The site on this target, an SGNH/GDSL hydrolase family protein from Sphingomonas, mixes positively charged arginines with exposed aromatic rings along a largely helical surface. A binder has to cover the rings while accommodating the charges beside them. The candidate is an 85-residue minibinder that presents three strands to the site. Nothing here has been made or assayed: all structures and binding effects are computed.

Target sequence: MLDCLLLGDSIATGIAAVLNAGGPICAVAARVGAGSGELAAQIAKAGPYPVTIVSMGTNDKRGSTGLDTNLANARMALGRARVLWVLPYDRRAAYSVTQVAFRFGDELIDLAGFATRDRIHPASYREVAAALPK

Starting binder: MVRIKVDLGKKVEEIYERHREKIDKILEKVAEKVKKEPEKEILELHKLRLNEKEYAKLAVIARFRDGEIVIEKLDIFVRRYKKSQ

Each trial is compared with the parent, the best design up to that point. Replacements are always in the binder.

## Trial 1: E72D and L74G

Should the binder carry E72D and L74G, its predicted affinity falls sharply. In the parent's fourth strand, E72 forms a salt bridge with target R92, and L74 only grazes target Y95. The variant cannot be placed reliably. Aspartate may be too short for the bridge, or glycine may loosen the strand.

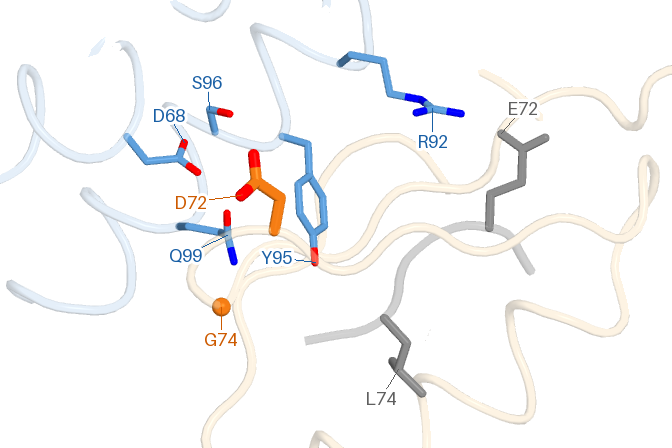
E72D and L74G overlaid on the parent's pose near target R92 and Y95, with old side chains gray, new ones orange and target residues blue. In every panel, a dashed line is a polar contact in that particular model; the text goes by what most predictions agree on, which may be fewer bonds.

## Trial 2: L45F and I61A

The modelled effect of L45F with I61A is strongly detrimental. L45, in the second strand, lies against target T98 and L108, while I61, in the third, covers target R91, R92 and Y95. No dependable pose emerges. Phenylalanine could crowd the first patch, and alanine could leave the second bare.

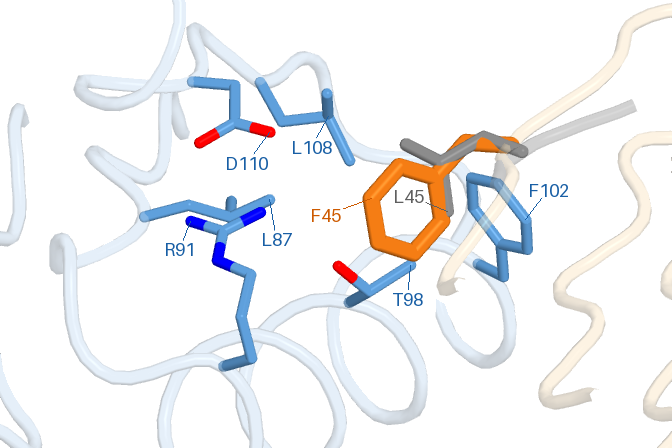
L45F near target T98, F102 and L108.

## Trial 3: L45Q and R79Y

For this binder, L45Q with R79Y is predicted to hinder binding severely. Glutamine puts a polar amide where leucine meets target T98 and L108. Tyrosine replaces a fourth-strand arginine that brushes target residues F102 to G105. The variant's position is uncertain, and either replacement could be responsible.

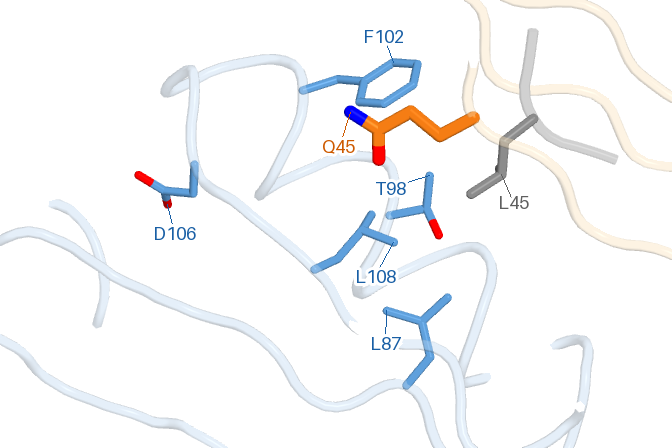
L45Q near target T98, F102 and L108.

## Trial 4: A59G and F77L

Introducing A59G and F77L is expected to lower binding greatly. Third-strand A59 rests on target Y95, and fourth-strand F77 on target F102 and R103. Both replacements remove nonpolar surface and glycine adds flexibility, which may explain why no convincing complex forms.

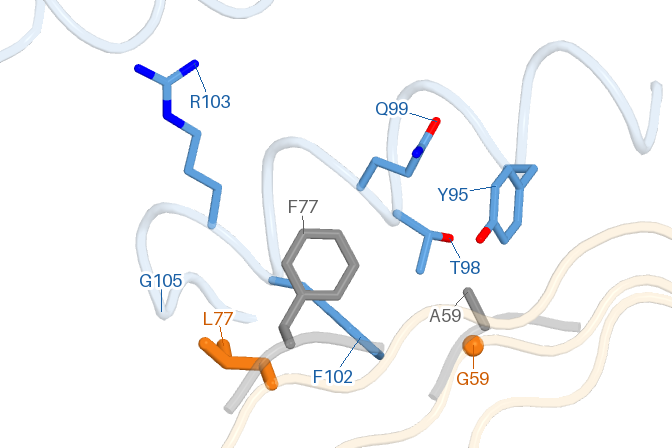
A59G and F77L near target Y95, F102 and R103.

## Trial 5: L45I and R63E

L45I with R63E is expected to strengthen the complex. Isoleucine keeps leucine's contact with target T98 but trades L108 for F102, and its branched shape generally suits a strand. Neither residue at third-strand position 63 touches the target consistently, though reversing the charge may favor this arginine-rich site. The contributions cannot be separated, and both replacements enter the parent.

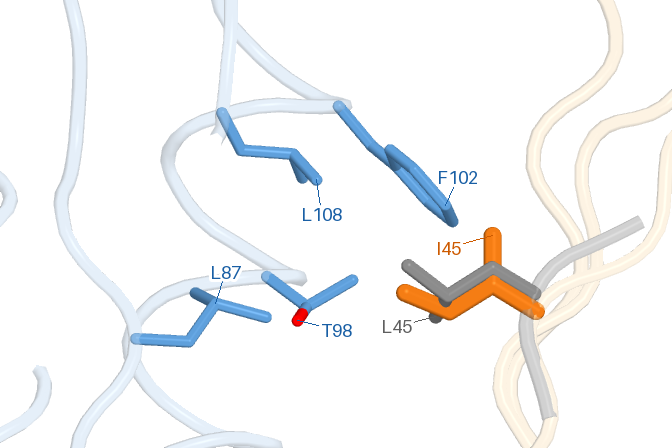
L45I among target T98, F102 and L108.

## Trial 6: I61W and F77L

Should the binder carry I61W and F77L, its computed affinity falls. Tryptophan adds target R92 to isoleucine's contacts with R91 and Y95. Leucine keeps target F102 but exchanges R103 for G105. The whole binder shifts: I45 leaves target T98 and F102 for L108, and A59 leaves Y95 for F102. Enlarging one side chain while shrinking another may upset the fit.

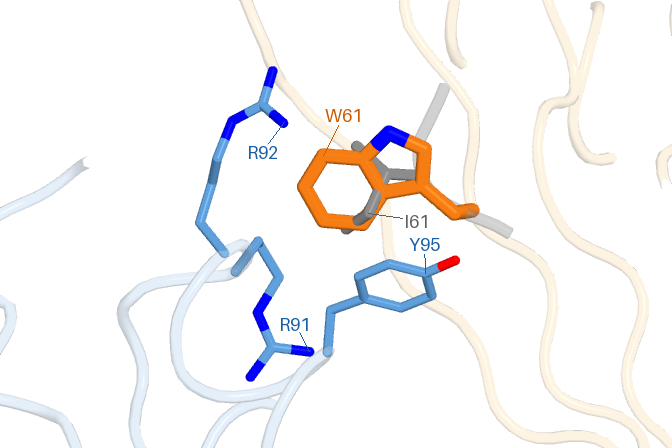
I61W beside target R91, R92 and Y95.

## Trial 7: I61Q and E72W

The predicted effect of I61Q with E72W is highly detrimental. Glutamine makes the contact with target R91 and Y95 polar. Tryptophan removes an acid near target R92, although E72 hardly reaches it in this parent. With no trustworthy pose, the cause remains open.

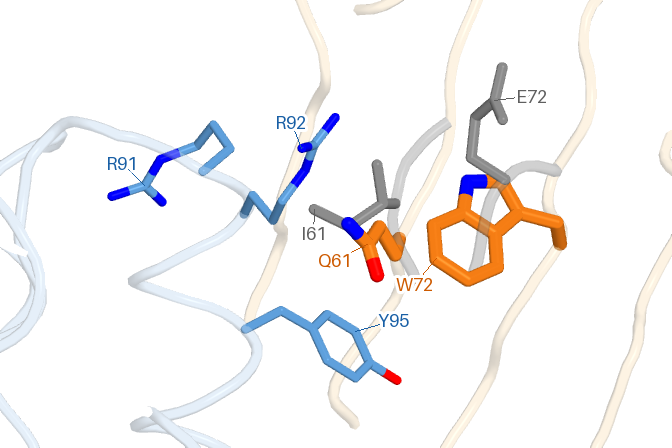
I61Q and E72W near target R91, R92 and Y95.

## Trial 8: I61Q and R79N

For this binder, I61Q with R79N is modelled to hinder binding badly, again leaving no reliable placement. R79 in this parent hydrogen-bonds to the backbone of target F102, which the shorter asparagine may not reach. The repeated loss with I61Q suggests that target R91 and Y95 prefer a nonpolar partner, though glutamine is never tried alone.

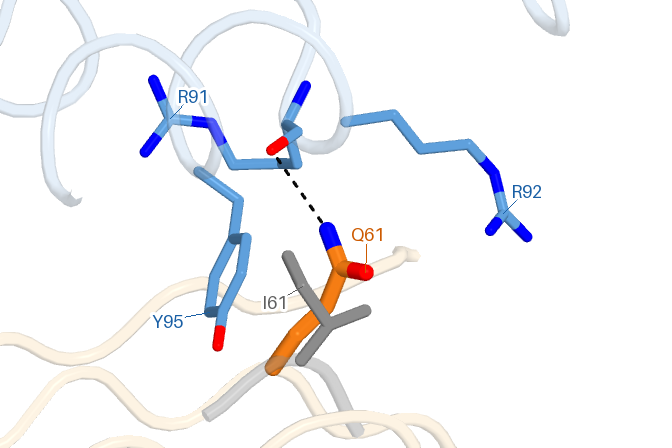
I61Q near target R91, R92 and Y95.

## Trial 9: I61F

Introducing I61F is predicted to raise binding. Phenylalanine retains target R91 and Y95 and also reaches R92. A flat ring plausibly suits both the tyrosine and the long arginine side chains. Binder E41 stops leaning on target R92 and comes near the like charge of D90, yet the balance is favorable. As the sole replacement, I61F earns the credit and is carried forward.

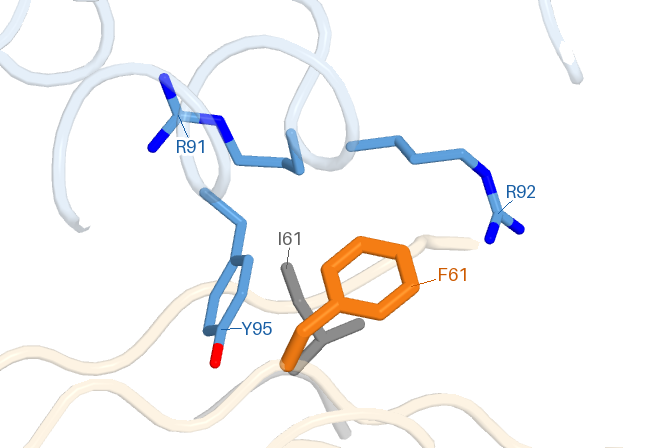
I61F against target R91, R92 and Y95.

## Trial 10: F61D and K73Y

F61D with K73Y is expected to weaken the complex drastically. Fourth-strand K73 lies on target Y95, close to the like charge of R92, and tyrosine removes that repulsion. Aspartate, however, gives up the ring that covers target R91, R92 and Y95. The variant has no secure pose, which hints that charge matching cannot substitute for packing here.

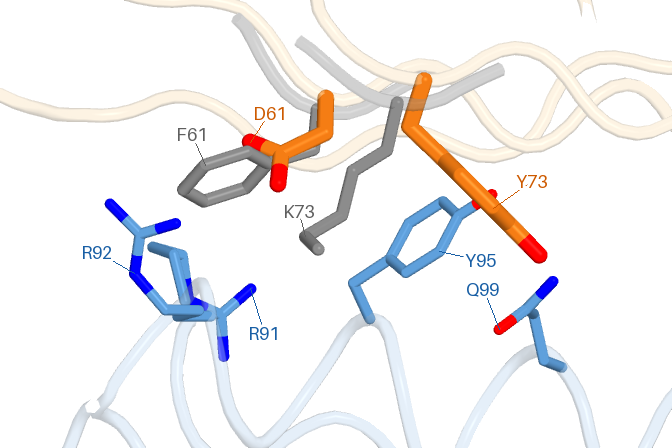
F61D and K73Y overlaid on the parent's pose near target R91, R92 and Y95.

## Trial 11: F77I

Should the binder carry F77I, its predicted affinity drops steeply. Isoleucine touches target F102 but loses phenylalanine's contact with R103. Binder A59 gains contact with F102, and E63 bridges to target R92, without making up the loss. The ring at 77 appears to offer a fit that a branched side chain cannot.

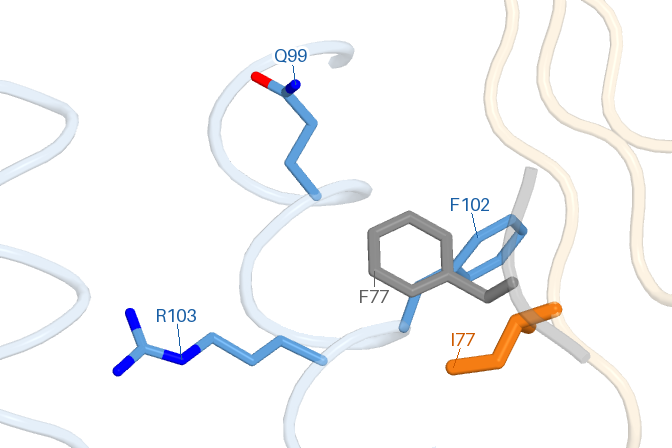
F77I beside target F102 and R103.

## Trial 12: H46W and K57Y

The computed effect of H46W with K57Y is favorable. Third-strand position 57 meets target F102 before and after, now with a ring in place of a flexible, charged chain. Second-strand position 46 makes no lasting target contact in either form. Binder E63 also gains a salt bridge with target R92. Aromatic pairing is a plausible explanation, but tyrosine's share is not isolated. Both replacements join the parent.

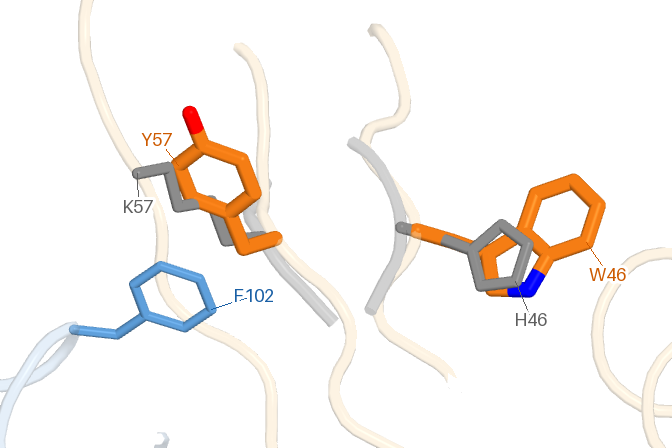
K57Y and H46W, with target F102.

## Trial 13: E41A and D75P

For this binder, E41A with D75P is expected to hinder binding heavily. Second-strand E41 bridges to target R62 and R92, whereas alanine merely skims R91. Fourth-strand D75 hydrogen-bonds to target Q99, whereas proline only brushes Y95 and F102 and may distort the strand. Binder K73 also loses target Y95, and F77 loses Q99. The polar links probably matter, though their separate worth is unknown.

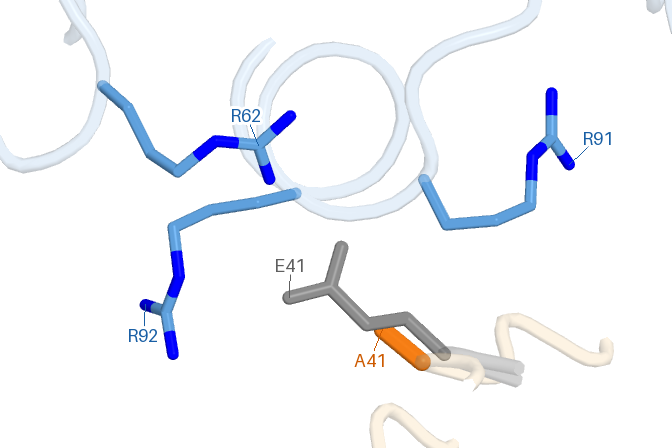
E41A near target R62, R91 and R92.

## Trial 14: E17L and F77I

Introducing E17L and F77I lowers modelled binding. Position 17, in the first helix, has no regular target contact either way. F77 in this parent spans target Q99, F102 and R103, while isoleucine keeps only F102, making it the likelier cause.

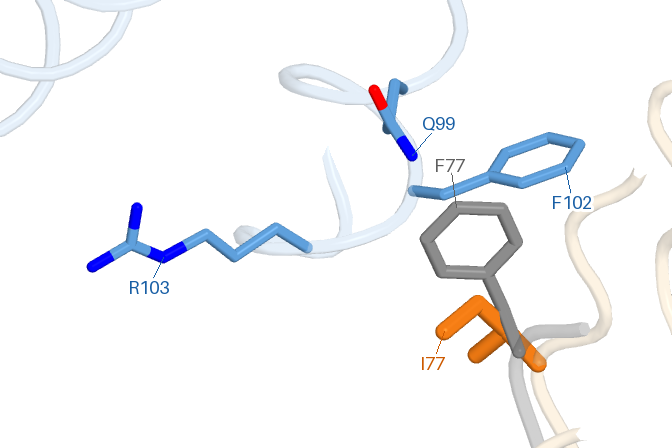
F77I near target Q99, F102 and R103.

## Trial 15: F77I

F77I alone is expected to weaken the current parent's complex, so the preceding loss does not require E17L. Isoleucine reaches target F102 and R103 this time but misses Q99, and binder D75 gains a backbone hydrogen bond to target Y95. Touching R103 is apparently not enough to match phenylalanine.

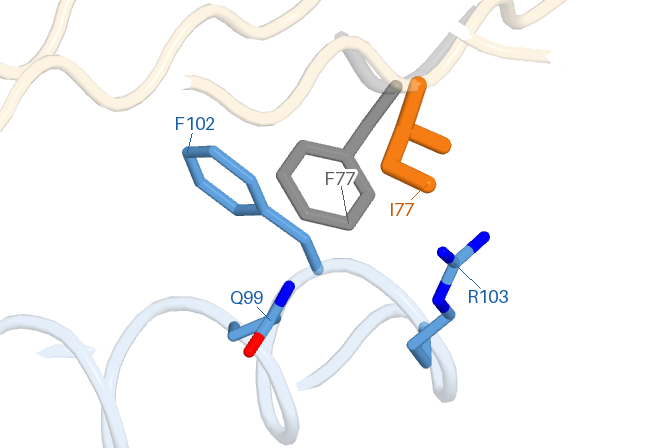
F77I alongside target Q99, F102 and R103.

## Trial 16: F77Y

Should the binder carry F77Y, its predicted affinity declines. Tyrosine keeps target Q99 and F102 but loses R103, and binder D75 loses its hydrogen bond to Q99. The added hydroxyl seems to disturb the local fit, so aromatic character alone does not satisfy this position.

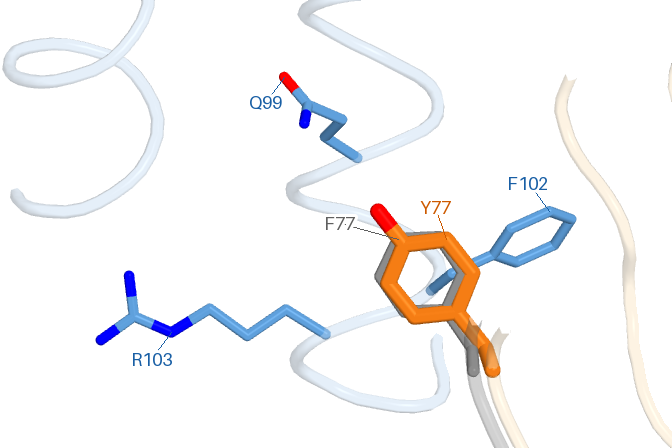
F77Y with target Q99, F102 and R103.

## Trial 17: L43Y and F77E

The modelled effect of L43Y with F77E is detrimental. In the second strand, tyrosine keeps leucine's contacts with target R91 and Y95 but swaps A94 for R92. Glutamate at 77 retains only target F102 and forms no salt bridge with R103. The binder shifts, and E41 loses its bridges to target R62 and R92. Either the added bulk or the missing ring could drive the move.

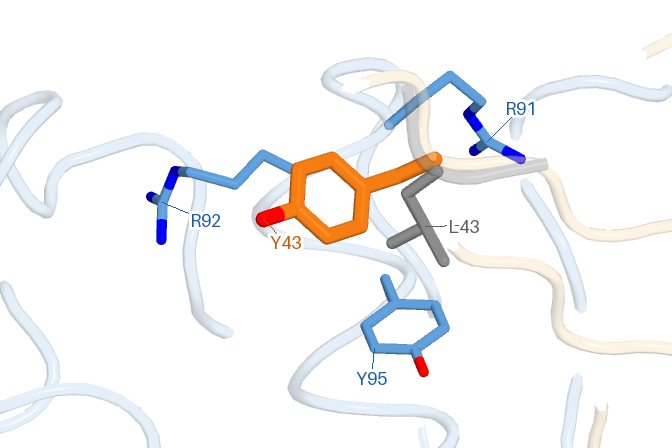
L43Y near target R91, R92 and Y95, with the parent overlaid on the new pose.

## The resulting design

The best design comes from trial 12 and carries L45I, H46W, K57Y, I61F and R63E. It is predicted to bind far better than the starting binder, with a confidently modelled interface.

Final binder: MVRIKVDLGKKVEEIYERHREKIDKILEKVAEKVKKEPEKEILEIWKLRLNEKEYAYLAVFAEFRDGEIVIEKLDIFVRRYKKSQ

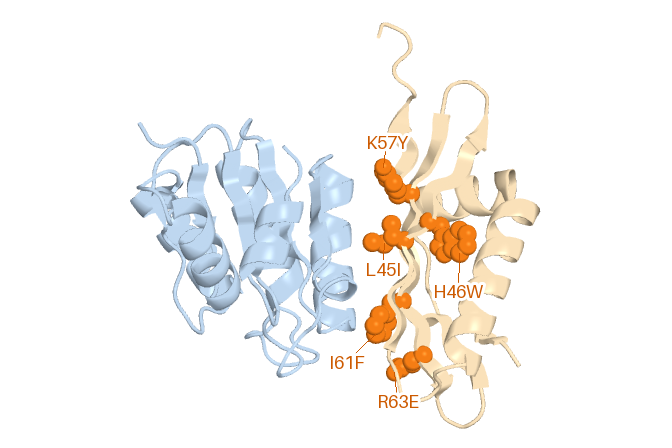
The whole final complex, with the target pale blue, the binder pale orange and side chains that differ from the start as orange spheres.

## What this target wants

The predictions favor nonpolar cover over target Y95 and F102. Around Y95, that means phenylalanine at binder position 61, supported by L43 and A59. Around F102, it means phenylalanine at 77, with isoleucine at 45 and tyrosine at 57. The two phenylalanines have the firmest evidence, from single replacements; I45 and Y57 each arrive with a partner, as do E63 and W46.

Polar contacts surround this core. Binder E41 pairs with target R62 and R92, and E63 and E72 also pair with R92. Binder D75 hydrogen-bonds to target Q99, and R79 to the backbone of F102.

The predictions disfavor replacing F77, even with tyrosine. From paired replacements, and so less certainly, they also argue against small, polar or oversized residues at 61, phenylalanine or glutamine at 45, removing the acids at 41 and 75, and putting glycine or proline into the binding strands.